A nanobody against ribosomal protein mL53

We start with a nanobody that sits with its long CDR3 loop against the vertebrate large ribosomal subunit protein mL53. All the structures and binding outcomes here come from computation, and none has been measured.

The target sequence is: MAASAAQVVLKTVKSISVRFCPFESNVRATREFLYAVSSSRARSSNINCDVTVDVKHDKSEPVINIIFGDGDRLVMKGAHLTTGEMLSAFNSRCIAKNQKVEEGTKK

The starting nanobody is: ELQLVESGGGLVQAGGSLTVSCAASGFTVSTVLMGWSRQAPGKERELVAAIFPSGSTYYADTVKGRFTISRDNAKNTLYLQMNSLKPEDTAMYYCAAHIIRRDGRPIRSNVYWGQGTQVTVSG

Here is the predicted structure of the unmutated complex.
């Protein structure tokens, strides 16, 4: 795996919305991603980040919709994504945005 | 301590009827998403029917009009009434519960499965 749950920092994240059909076979990675971004470690990095879950039964593919504080949006339609792939895509954006925030706010 | 126990499977002739049951313990069936899935030999598990806490139901197209999901809250039991059975309904039938805790952190989404009950439709 290129990234792990221990690397999740939500400082630059405004909201995360997870939509999935829990009885389908294509949702394991999405549930693991939800657990990672809603963990106590992740929460402590930004108590104002909203994490929401929408449970469906219509066999629709899982969708993860992320809105960052700067207004950018990441959508992962990851029926075939591994947990590591999801976390890598998410974490790389969080890291890049956090570096910009730190550069802009350092004295 | 959470447990799902299916029963009521068996051999039935095509055109016949059968009810399978799922006795739940460790949680209240009316408070969670419950469902029935089936798996035939060489096939993937497929969702057959589901019932939400609200009472809203879902049925797969292959069983719509023939199967009915219901629950008895006093007995804490989920049911699947199967009518007009066909040989292609032959499968292991699994009870499932999706329990999600949204009021705490981390958000915990878990699916629990029973061991299944065999339904065999001959003819």
């Amino acid at each position: 795996m290129a990234a792990s749950a221990a690397q999740v920092v939500l400082k630059t994240v405004k909201s995360i919305s997870v939509r999935f059909c829990p009885f389908e076979s294509n949702v394991r990675a999405t549930r693991e991603f939800l657990y990672a971004v809603s963990s106590s470690r992740a929460r402590s990095s930004n108590i104002n980040c909203d994490v929401t879950v929408d449970v469906k039964h219509d066999k629709s593919e899982p969708v993860i919709n992320i809105i960052f504080g700067d207004g950018d949006r990441l959508v992962m339609k990851g029926a075939h994504l591994t947990t590591g792939e999801m976390l890598s895509a998410f974490n790389s954006r969080c890291i890049a945005k956090n570096q910009k925030v730190e550069e802009g706010t350092k004295k | 301590e959470l447990q799902l126990v299916e029963s009521g499977g068996g051999l039935v002739q095509a055109g016949g009827s059968l009810t399978v049951s799922c006795a739940a313990s460790g949680f209240t069936v009316s408070t969670v998403l419950m469902g029935w899935s089936r798996q035939a030999p060489g096939k993937e598990r497929e969702l057959v029917a589901a019932i939400f806490p609200s009472g809203s139901t879902y049925y797969a197209d292959t069983v719509k009009g023939r199967f009915t999901i219901s629950r008895d809250n006093a007995k804490n039991t989920l049911y699947l009434q199967m009518n007009s059975l066909k040989p292609e309904d032959t499968a292991m039938y699994y009870c499932a519960a999706h329990i999600i805790r949204r009021d705490g952190r981390p958000i915990r989404s878990n699916v629990y499965w029973g061991q299944g009950t065999q339904v065999t439709v001959s003819g």

Numbering is sequential along each chain, with no antibody scheme. Binder residues from CDR1, CDR3 and the framework surround a target loop carrying Pro22 and Phe23, while CDR2 rests on the target's His57. Further along, CDR3 lies against target Arg31, Leu34, Tyr35 and Ser38 in a helix, and Val53 in a strand. Each variant is compared with the template, our best design so far.

We begin with Ile100Arg, in CDR3, where the isoleucine leans on target Val53. The variant is predicted to bind more weakly. It has no reliable pose, though a charged side chain plausibly suits this nonpolar spot less well.

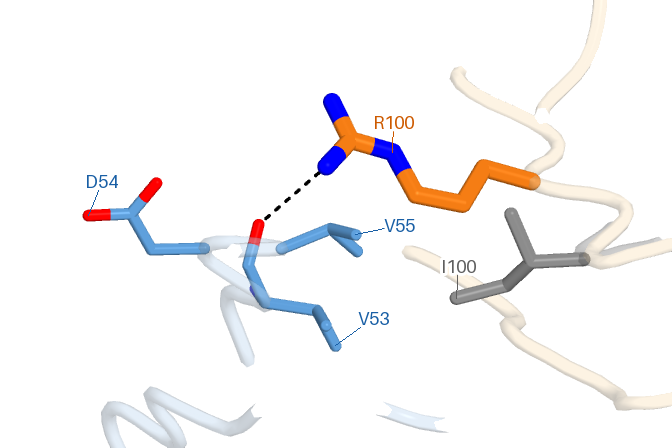
Ile100Arg is shown near target Val53, Asp54 and Val55, with the old side chain gray, the new one orange and target residues blue. Only one of the repeated predictions is pictured each time, with dashes for its possible hydrogen bonds; the text goes by what most predictions agree on, which may be fewer bonds.

Gly35Tyr replaces a CDR1 glycine that just grazes target Phe23. Predicted affinity is lower. The nanobody cannot be placed with confidence, perhaps because there is no room here for a large side chain.

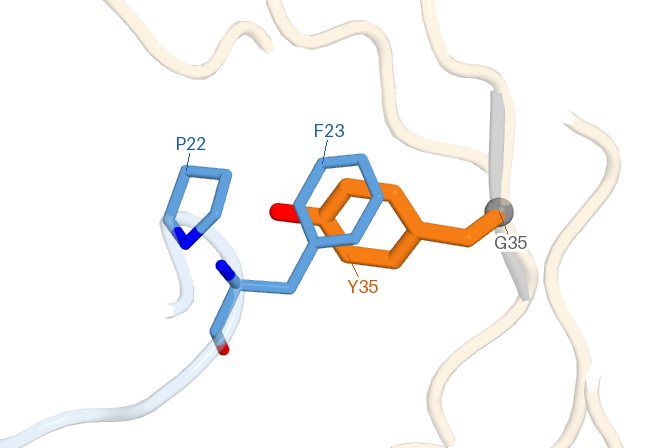
Gly35Tyr is laid onto the earlier pose, beside target Pro22 and Phe23.

Leu33Asp/Val111Asp replaces two nonpolar residues, in CDR1 and CDR3, that both touch target Pro22 and Phe23. The result is a large predicted gain, and this becomes the template. Asp33 rests against target His57 and hydrogen-bonds to it, while Asp111 keeps Phe23 and forms a salt bridge with target Arg31. CDR2 also gains contacts with target His57 and Asp58. Each aspartate finds a polar partner, but since they arrive together we cannot credit either alone.

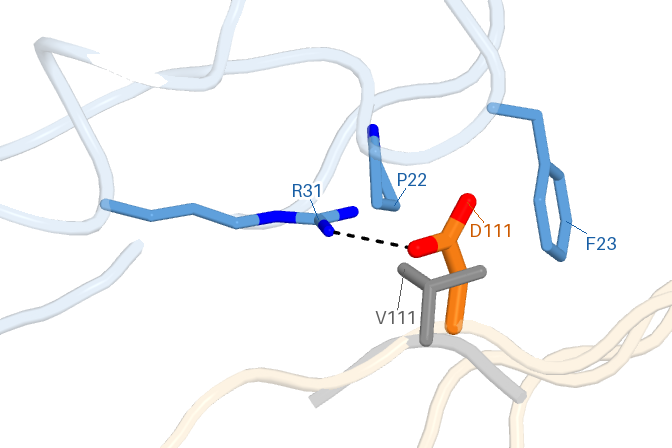
Val111Asp is shown with target Pro22, Phe23 and Arg31.

Ile107Leu alters a CDR3 residue that nestles among target Leu34, Ser38 and Val53, with a backbone hydrogen bond to Ser38. It is a far poorer predicted binder. No dependable pose emerges. Leucine is similarly large and hydrophobic but branches differently, so shape probably matters here.

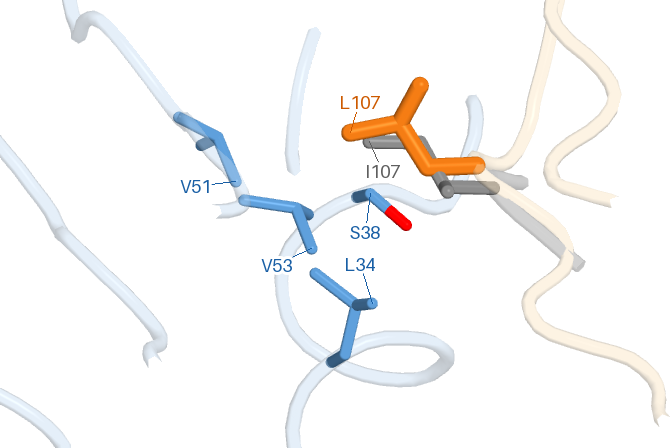
Ile107Leu is shown among target Leu34, Ser38, Val51 and Val53.

Phe52Tyr adds a hydroxyl to a CDR2 ring lying on target His57. It is predicted to bind more tightly, and we carry it forward. The ring keeps the same partner, so its own contacts do not explain the gain. Small adjustments elsewhere may contribute: the binder's His98 reaches target Phe20, and its Ser109 adds a backbone hydrogen bond to target Arg31.

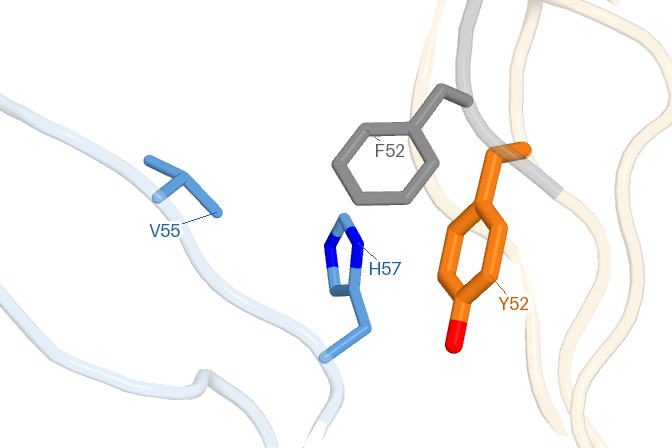
Phe52Tyr is shown beside target Val55 and His57.

Asp33Pro changes the residue that hydrogen-bonds to target His57. This scores below the template. Proline touches target Pro22 and Phe23, as leucine did, which suggests that a polar link to His57 is worth more here than nonpolar contact with that loop.

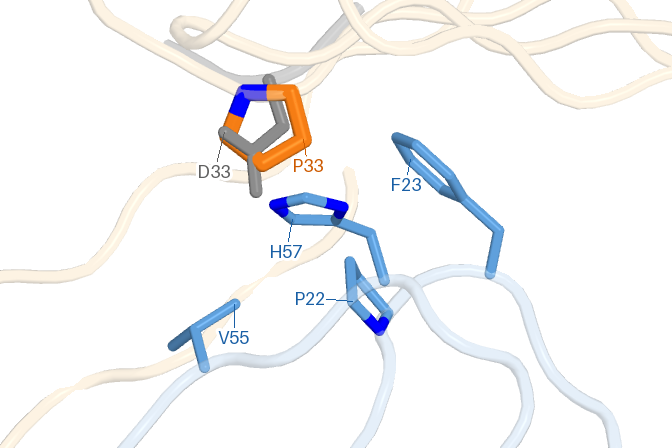
Asp33Pro is shown with target Pro22, Phe23, Val55 and His57.

Ile107Glu returns to the isoleucine between the target's helix and strand. The predicted loss is large. The nanobody shifts, the glutamate only brushes target Glu32, and binder Asp33 leaves target His57. A charge is probably costly to bury beside Leu34 and Val53, although the leucine variant tells us that being nonpolar is not enough.

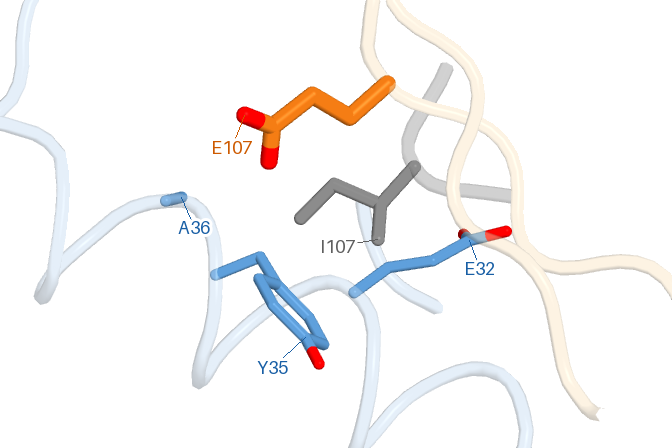
Ile107Glu is shown near target Glu32, Tyr35 and Ala36, with the old binder laid onto the new pose.

Ser109Tyr replaces a CDR3 serine held to target Arg31 by side-chain and backbone hydrogen bonds. Predicted affinity is much lower. The tyrosine touches target Arg31 and Glu32, with backbone bonds to Arg28 and Glu32, but the nanobody has moved and Asp33 again loses its histidine partner. The ring seems too large for the original arrangement.

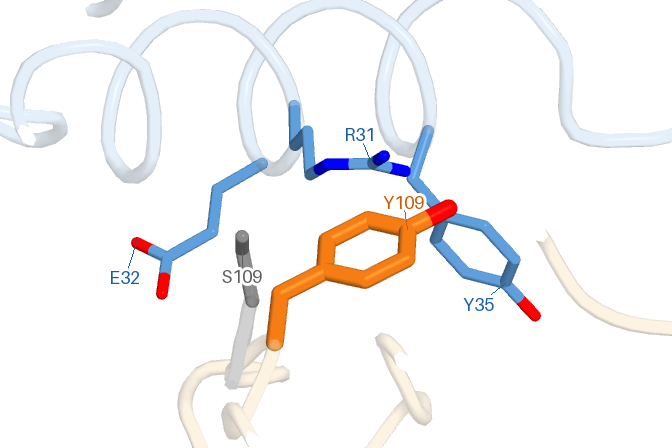
Ser109Tyr is shown near target Arg31, Glu32 and Tyr35, with the old binder laid onto the new pose.

Next door, Arg108Pro changes a residue lying against target Tyr35. It scores far below the template. The pose moves, and proline meets target Glu32 instead. Losing the long side chain, constraining the loop's backbone, or both could be responsible.

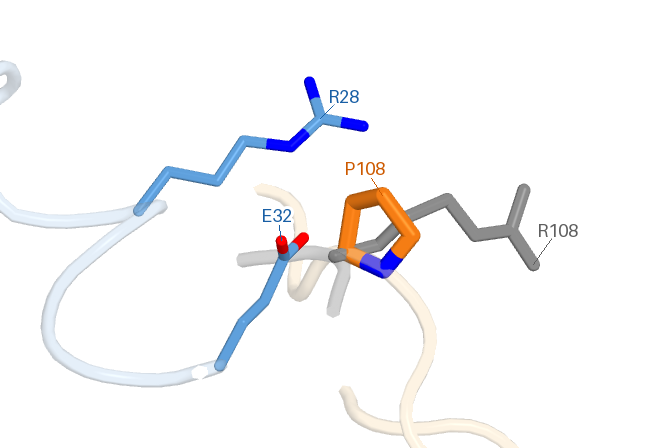
Arg108Pro is shown near target Arg28 and Glu32, with the old binder laid onto the new pose.

Ala96Val enlarges a residue at the base of CDR3 that touches target Phe23. It is predicted to bind much more weakly. Valine still touches Phe23, but binder Ile107 loses target Val53, and binder Ser109 loses a hydrogen bond to Arg31. The extra bulk may nudge the loop out of place.

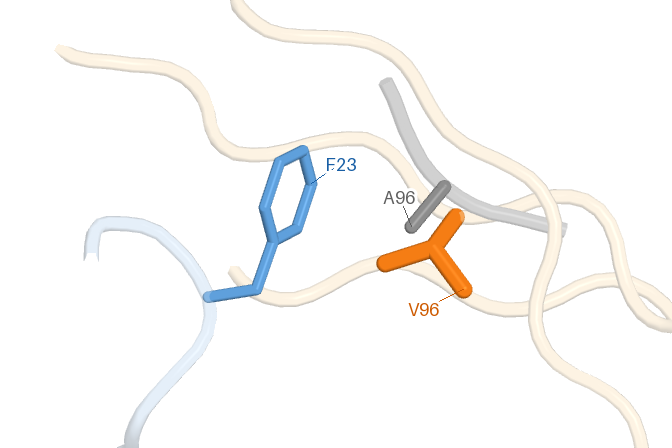
Ala96Val is shown against target Phe23.

Ala97Val makes the same change at a residue that only skims target Phe23. This is a predicted loss. Valine's contact is just as faint, and binder His98 parts from target Phe20, so the cause is unclear and may be indirect.

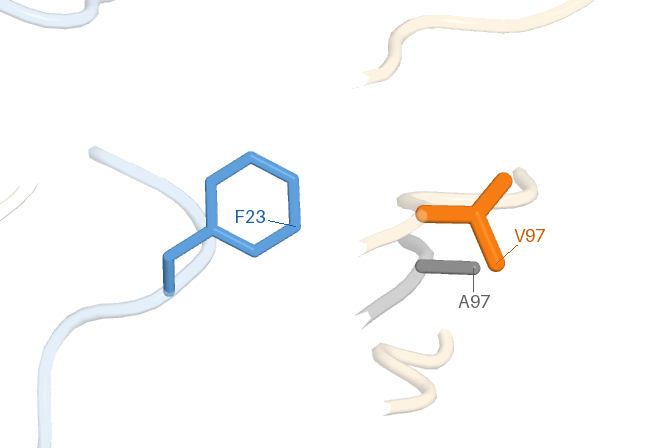
Ala97Val is shown near target Phe23.

His98Tyr alters a CDR3 residue surrounded by target Phe20, Pro22, Phe23 and Val55. It is a much poorer predicted binder. Tyrosine keeps those partners, yet the pose shifts, and binder Pro106 and Ile107 lose contacts with the helix. The larger ring apparently fits only at the expense of the rest of the loop.

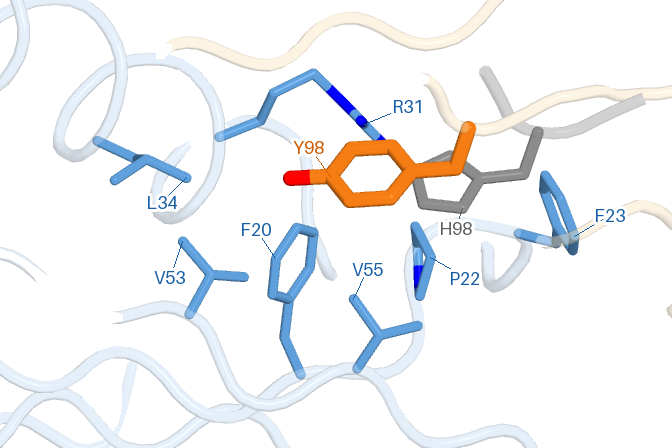
His98Tyr is shown among target residues including Phe20, Pro22, Phe23 and Val55.

Arg102Tyr replaces a CDR3 arginine that scarcely reaches target Val53 and Val55. Predicted affinity is higher, and this becomes the template. Tyrosine lies on Val53 and hydrogen-bonds to its backbone, while CDR2 gains target Lys56 and Asp58, though some other CDR3 contacts go. An aromatic ring likely covers this nonpolar strand better than arginine does.

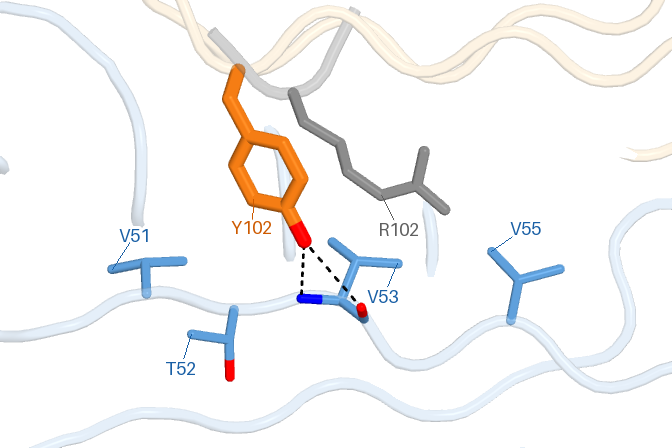
Arg102Tyr is shown along target Val51, Thr52, Val53 and Val55.

Gly35Met puts a flexible side chain on the glycine at the edge of target Phe23. The predicted loss is large. As with tyrosine, no trustworthy pose is found, again suggesting a lack of space.

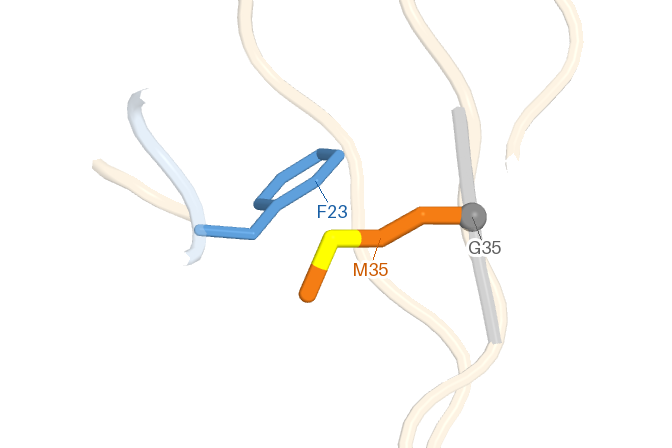
Gly35Met is laid onto the earlier pose, beside target Phe23.

Asp111Val restores the starting residue, where aspartate now touches target Pro22 and forms the salt bridge with Arg31. It scores above the template, and we keep it. Valine covers target Pro22 and Phe23. Binder Gly104 and Arg105 gain backbone hydrogen bonds to target Arg43 and Ser40, respectively, while Tyr102 trades its hydrogen bond for contact with target Val55. Nonpolar packing seems to outweigh the salt bridge. That points to Asp33 as the useful half of the earlier pair, although the template has changed since.

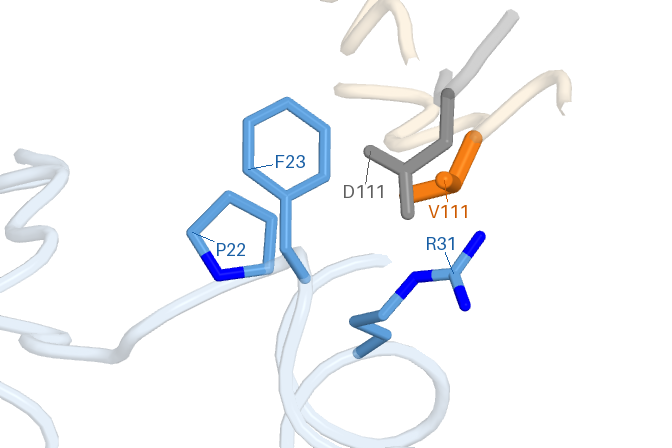
Asp111Val is shown with target Pro22, Phe23 and Arg31.

Ser109Gln lengthens the serine that bonds to target Arg31 and by now also touches Phe20. It is predicted to bind far more weakly. Glutamine still hydrogen-bonds to Arg31, but the backbone bond moves to target Tyr35, and binder Ile107 loses target Leu34. Taken with the tyrosine variant, this suggests that the position needs to stay small.

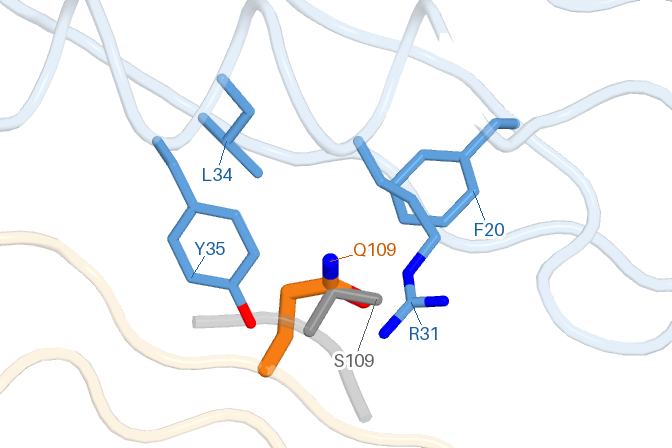
Ser109Gln is shown among target Phe20, Arg31, Leu34 and Tyr35.

Our best design is therefore Leu33Asp/Phe52Tyr/Arg102Tyr. It is a far better predicted binder than the start, and its interface is modelled with confidence.

Its sequence is: ELQLVESGGGLVQAGGSLTVSCAASGFTVSTVDMGWSRQAPGKERELVAAIYPSGSTYYADTVKGRFTISRDNAKNTLYLQMNSLKPEDTAMYYCAAHIIRYDGRPIRSNVYWGQGTQVTVSG

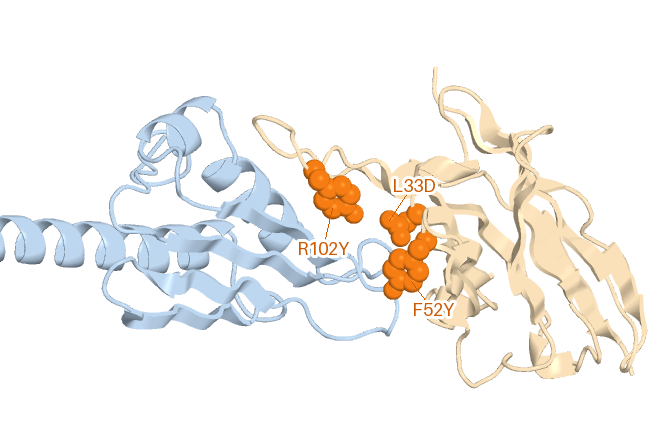
The whole final complex is shown with the target pale blue, the binder pale orange and the side chains that differ from the start as orange spheres.

So what does this target want from a binder? Around its His57, the predictions favor a hydrogen-bonding aspartate at binder position 33 and tyrosine at 52. Over its Pro22 and Phe23, they favor a close fit from Ala96, His98 and nonpolar Val111. Along its valine-rich strand they favor the hydrophobic surfaces of Ile100 and Tyr102, and against its helix the particular shape of Ile107, the long Arg108 and a small, hydrogen-bonding Ser109. They argue against added bulk at binder positions 35, 96, 97, 98 and 109, the charges tried at 100 and 107, and proline at 33 or 108.